# Redesigning a minibinder for a ComFB family protein

Our target is a late competence development ComFB family protein from Cyanobacteriota.

Target sequence: MDLYLNALESLVAQEVERQLQNLPPALVAYINSAQAIAYALNRLPPLYATSEEGWNKQQQKAKTQLAQQIESAVKSGLNAVLQNPLKPSTPLQLPPQTAEKYDRQILVNCPQYASVQLWP

Starting minibinder, 72 residues: LDELVREAEELAAEGGAEAQRLFEAFKEWADEKIREAEDAEDDDDDELEEVIRMLRQAFRFFRRIVRRMIAQ

Every structure and outcome here is a computed prediction that no experiment has verified.

## Round 1: E18M+W29M

The predicted effect of E18M+W29M on binding, judged against our starting baseline, is a large reduction. In the binder's second helix, Glu18 hydrogen-bonds to target Tyr30, and Trp29 lies against target Asn22, Leu23 and Pro24. With two methionines, the binder finds no reliable position. Losing either the hydrogen bond or the broad ring could be responsible.

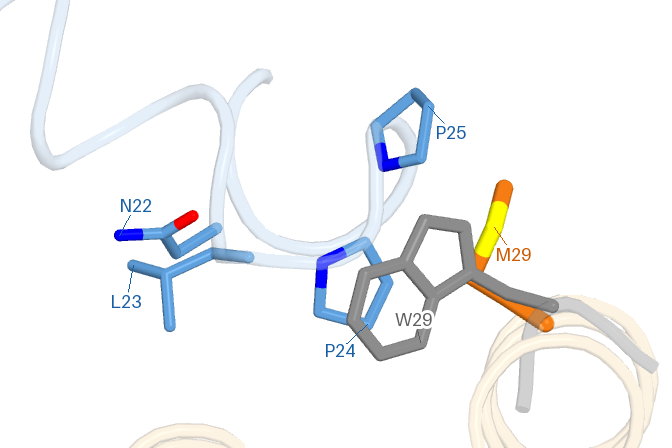
W29M beside target Asn22, Leu23 and Pro24, with the old side chain in gray, the new in orange and the target's residues in blue. Each close-up shows one of several predicted models, with close polar atoms joined by dashes; the text counts only contacts that most of the models share.

## Round 2: M54R+I65E

Given M54R+I65E, modelled binding drops sharply. We are now on the binder's third helix, where Met54 touches target Asn22 and Ile65 sits among target Leu27, Tyr30 and Leu82. The variant has no convincing placement. A charge among those hydrophobic side chains is the natural suspect, although we cannot separate the two substitutions.

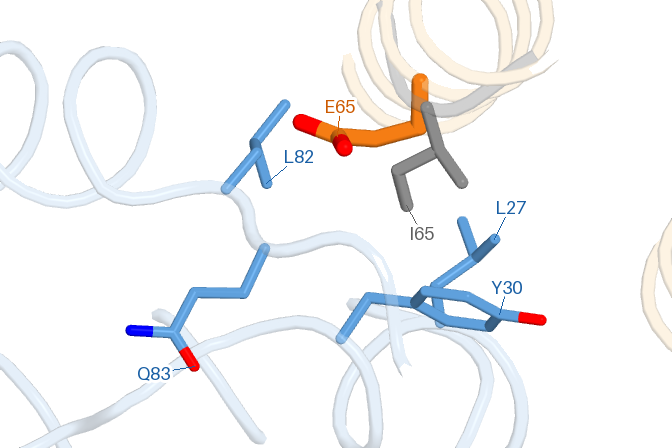
I65E, overlaid on the baseline pose, with target Leu27, Tyr30 and Leu82.

## Round 3: A58S

The thing to know about A58S is that it greatly weakens the predicted interaction. Binder Ala58, in the third helix, only grazes target Asn22, Leu23, Pro24 and Leu27, yet serine leaves the whole arrangement uncertain. Perhaps its hydroxyl gives up water in this largely nonpolar spot without finding a new partner.

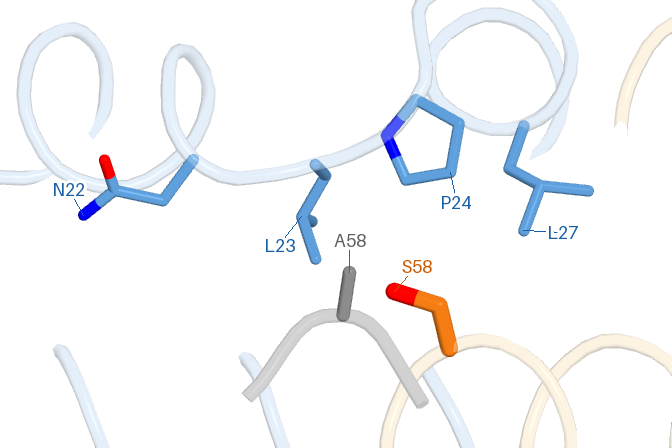
A58S near target Asn22, Leu23, Pro24 and Leu27.

## Round 4: E18N+L22E

Predicted affinity for the E18N+L22E variant goes far down. Binder Leu22, a turn along from Glu18, normally covers target Ala26, Leu27 and Tyr30. This pair puts a charge on that patch and shortens Tyr30's hydrogen-bonding partner, and no dependable complex emerges. Either change could do the damage.

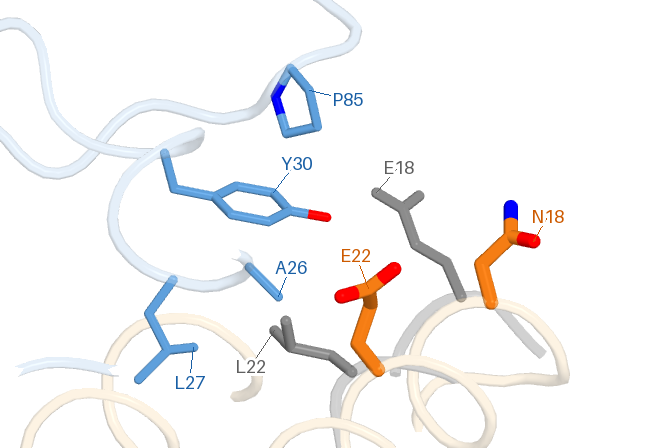
E18N+L22E, overlaid on the baseline pose, with target Ala26, Leu27 and Tyr30.

## Round 5: A37G+R68A

The binder with A37G+R68A is a much stronger predicted hit than the baseline. In its third helix, Arg68 hydrogen-bonds to the backbone of target Leu82. Alanine gives that up and rests against Pro85 and Leu86 in a target loop. Its neighbours join in: binder Ile65 reaches Pro85 and Met69 reaches Leu86, while Phe61 lets go of target Asn79.

Removing a long, charged side chain plausibly lets the helix meet the loop. Binder position 37 has no lasting target contact before or after, but we cannot exclude a contribution from the glycine. We carry both substitutions into the new baseline.

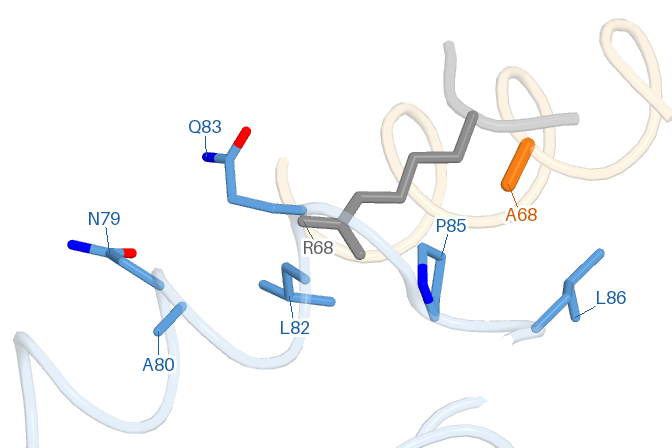
R68A with target Leu82, Pro85 and Leu86.

## Round 6: F61V

Against that new baseline, the computed effect of F61V is a large improvement. Binder Phe61, in the third helix, contacts target Leu23, Ile31 and Leu82. Valine keeps both leucines and trades Ile31 for Leu27, while binder Trp29 loses touch with target Asn22. A compact hydrophobic side chain seems to fit this leucine cluster better than a ring does. F61V joins the baseline.

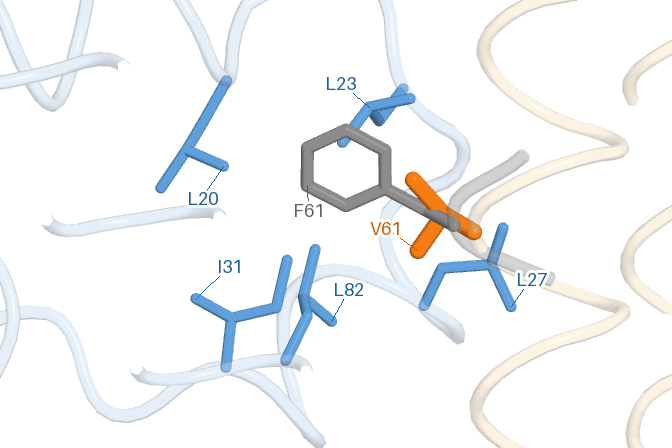
F61V among target Leu23, Leu27, Ile31 and Leu82.

## Round 7: E18D+F62I

With E18D+F62I, expected binding falls steeply. Both substitutions look conservative, yet the binder can no longer be placed with confidence. Aspartate may be too short to reach target Tyr30, or isoleucine may be a poor replacement for binder Phe62, whose ring meets target Leu27 from the third helix.

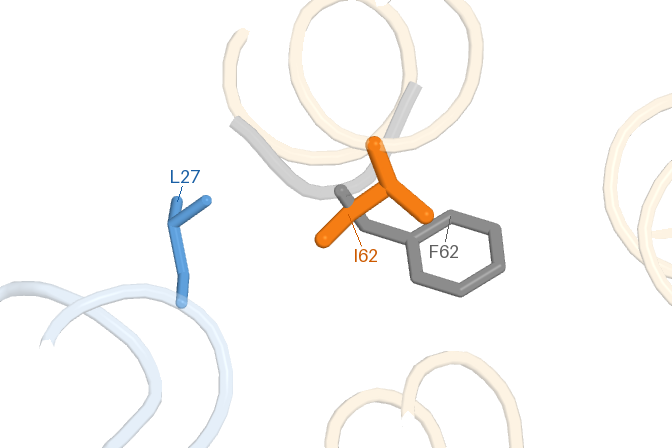
F62I beside target Leu27.

## Round 8: W29F

What we should know about W29F is that it leaves the predicted interaction about as strong as before. Like tryptophan, phenylalanine lies against target Leu23 and Pro24, and it adds Asn22. Binder Glu18 gains packing against target Tyr30, while binder Ala58 loses its contact with target Pro24. The smaller ring apparently suffices, but with no clear gain we keep Trp29.

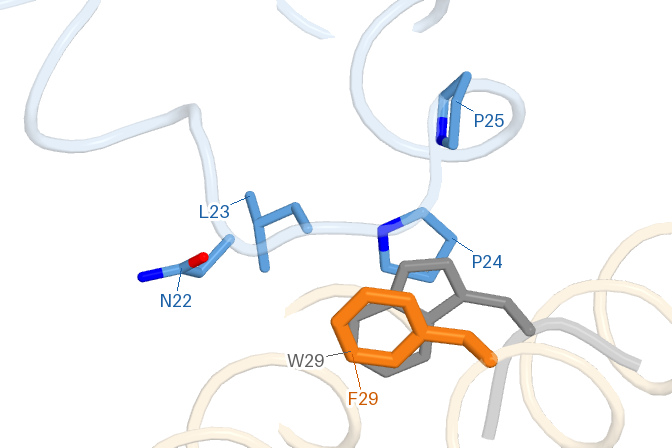
W29F beside target Asn22, Leu23 and Pro24.

## Round 9: L22F

Predicted affinity for the L22F variant goes down a long way. The ring touches the same target residues as leucine, Ala26, Leu27 and Tyr30, so look at its surroundings. Binder Phe26 gains target Pro24 and Leu27, but binder Glu18 loses its hydrogen bond, and Ala58 and Ile65 part from target Pro24 and Leu27, respectively. The extra bulk probably shifts how the helices sit.

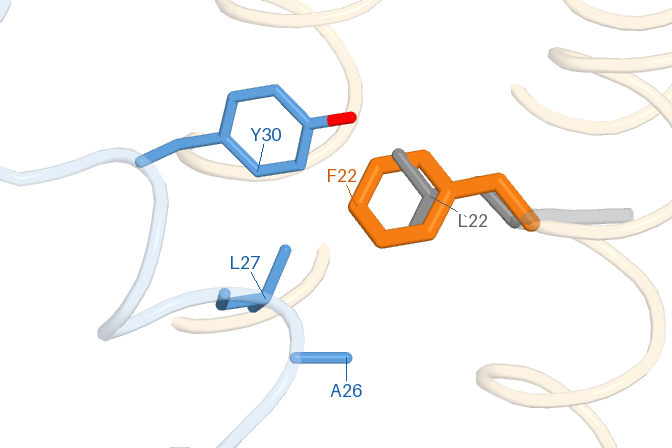
L22F, with the baseline overlaid on the new pose, beside target Ala26, Leu27 and Tyr30.

## Round 10: V61E

The binder with V61E is predicted to be a far weaker hit than the baseline. Its Val61 nestles among target Leu23, Leu27 and Leu82, whereas glutamate yields no trustworthy complex. Leucine side chains offer a carboxylate neither a countercharge nor a hydrogen bond, so burying it is likely costly.

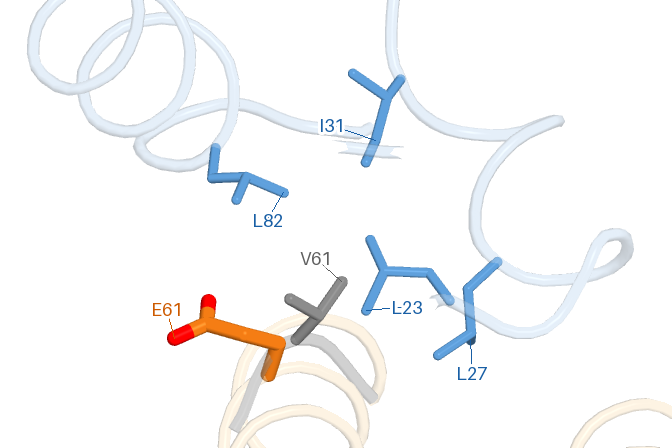
V61E, overlaid on the baseline pose, with target Leu23, Leu27 and Leu82.

## Round 11: A58R

The modelled effect of A58R on binding is a large reduction. Where alanine touches target Pro24, arginine lies along target Asn22 and Leu23 and hydrogen-bonds to the Asn22 backbone. Other contacts appear too, including binder Phe26 with target Pro24. However, binder Val61 loses target Leu27, and binder Arg64 shifts its packing from target Leu82 to Pro85. The new hydrogen bond seems poor compensation for that disturbance.

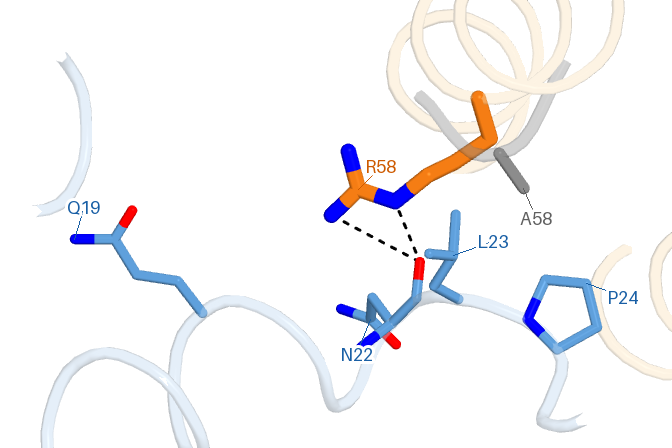
A58R with target Asn22, Leu23 and Pro24.

## Round 12: M54I+V61E

Given M54I+V61E, predicted binding drops heavily. Binder Ile54 touches target Asn22, just as methionine does. Binder Glu61 stays against target Leu23 and Leu82 but loses Leu27, while binder Arg64 gains a hydrogen bond to target Asn79. Since V61E fares badly alone, it is the likely cause, and M54I does not rescue it.

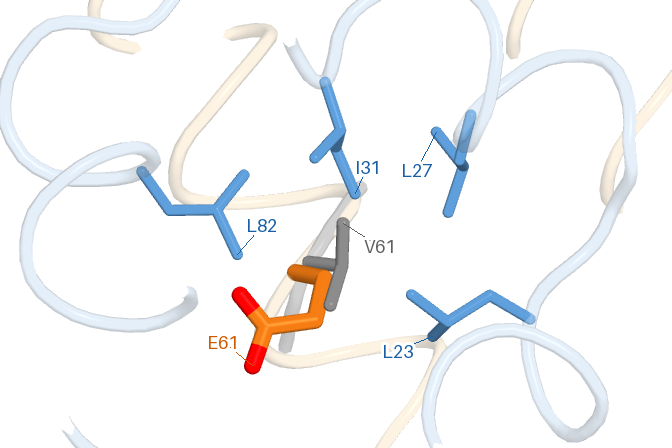
V61E among target Leu23, Leu27, Ile31 and Leu82.

## Round 13: A25T

The point about A25T is that it leaves computed binding essentially alone. Binder Ala25, in the second helix, just brushes target Ala26. Threonine makes fuller contact there, while binder Ala58 loses target Pro24. There seems to be room for a slightly larger side chain but no reward, so Ala25 stays.

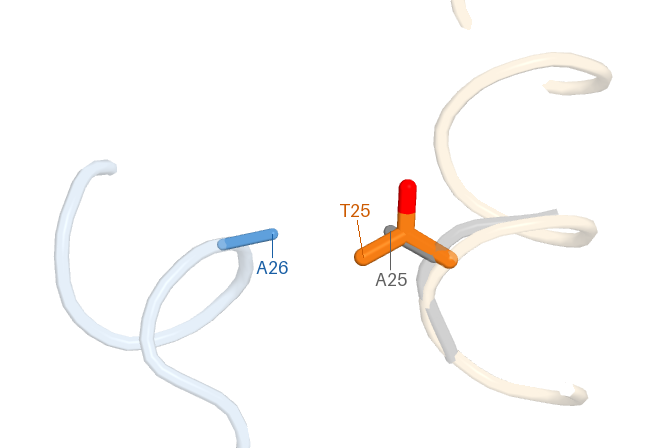
A25T beside target Ala26.

## Round 14: I65S

Predicted affinity for the I65S variant goes sharply down. Binder Ile65 spans target Leu27, Tyr30 and Pro85, linking the helical patch to the loop. With serine, the binder has no well-defined seat. That side chain is probably too small and polar to fill the space.

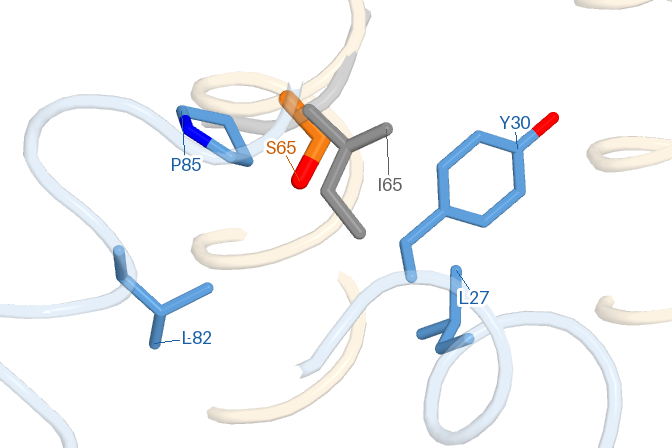
I65S, overlaid on the baseline pose, with target Leu27, Tyr30 and Pro85.

## Round 15: A58F+I65L

With A58F+I65L, we expect a much weaker hit than the baseline. The docking is too uncertain for us to read new contacts. Phenylalanine may crowd target Pro24, where alanine fits, or leucine's different branching may suit target Leu27, Tyr30 and Pro85 poorly. This pair cannot tell us which.

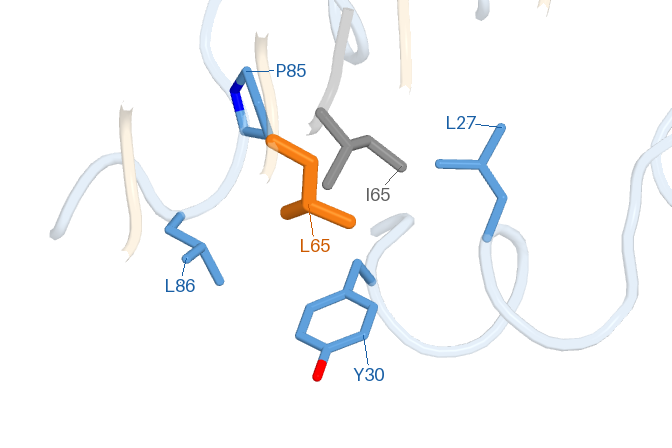
I65L with target Leu27, Tyr30, Pro85 and Leu86.

## Round 16: I65F

Judged against the baseline, the predicted effect of I65F is a large reduction in binding. Phenylalanine keeps target Leu27, Tyr30 and Pro85 and even adds Leu82, and binder Phe26 and Trp29 gain contacts too. But binder Leu22 and Val61 both lose target Leu27, and binder Ala58 loses target Pro24. The ring may be propping its neighbours away from the surface.

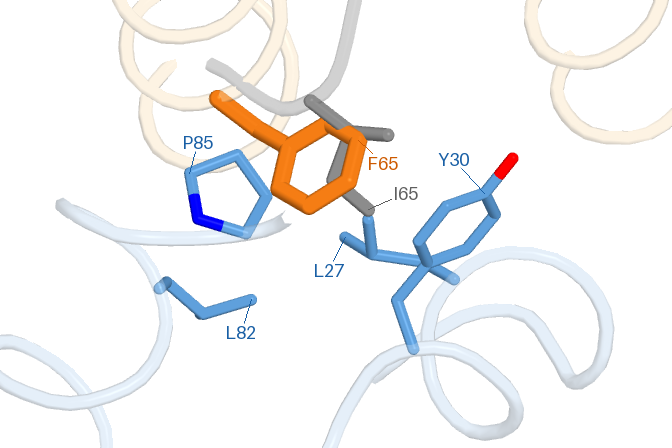
I65F among target Leu27, Tyr30, Leu82 and Pro85.

## The resulting design: A37G+F61V+R68A

Our best design is the baseline from round 6, carrying A37G+F61V+R68A. Its interface is modelled with confidence, and it is predicted to bind far better than the start.

Final sequence: LDELVREAEELAAEGGAEAQRLFEAFKEWADEKIREGEDAEDDDDDELEEVIRMLRQAFRVFRRIVRAMIAQ

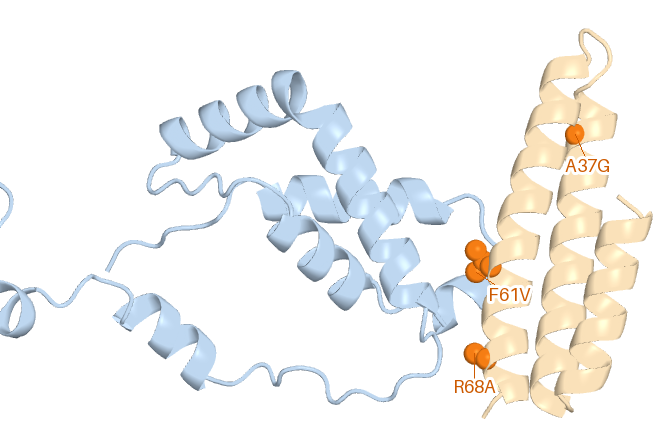
The whole final complex, with the target in pale blue, the binder in pale orange and the side chains changed by A37G+F61V+R68A as orange spheres.

## What this target wants

The predictions favor two binder helices fitted closely over a hydrophobic surface, which runs from target Leu23, Pro24, Leu27 and Tyr30 across to Leu82, Pro85 and Leu86. At its centre, they favor aliphatic side chains on the binder: Leu22, Val61 and Ile65. Phenylalanine does much worse at all three.

Around that centre, they favor a small, nonpolar Ala58, and Ala68 beside Met69 against the target loop, though Ala68 is tested only alongside Gly37. Binder position 29 accepts tryptophan or phenylalanine, and position 25 accepts alanine or threonine. Keeping binder Glu18 for target Tyr30 and binder Phe62 for target Leu27 looks prudent, although neither is changed on its own.

So, on these predictions, avoid charge at binder position 61, polar side chains at 58 and 65, and extra bulk in the centre, where a side chain can gain contacts of its own while costing its neighbours theirs.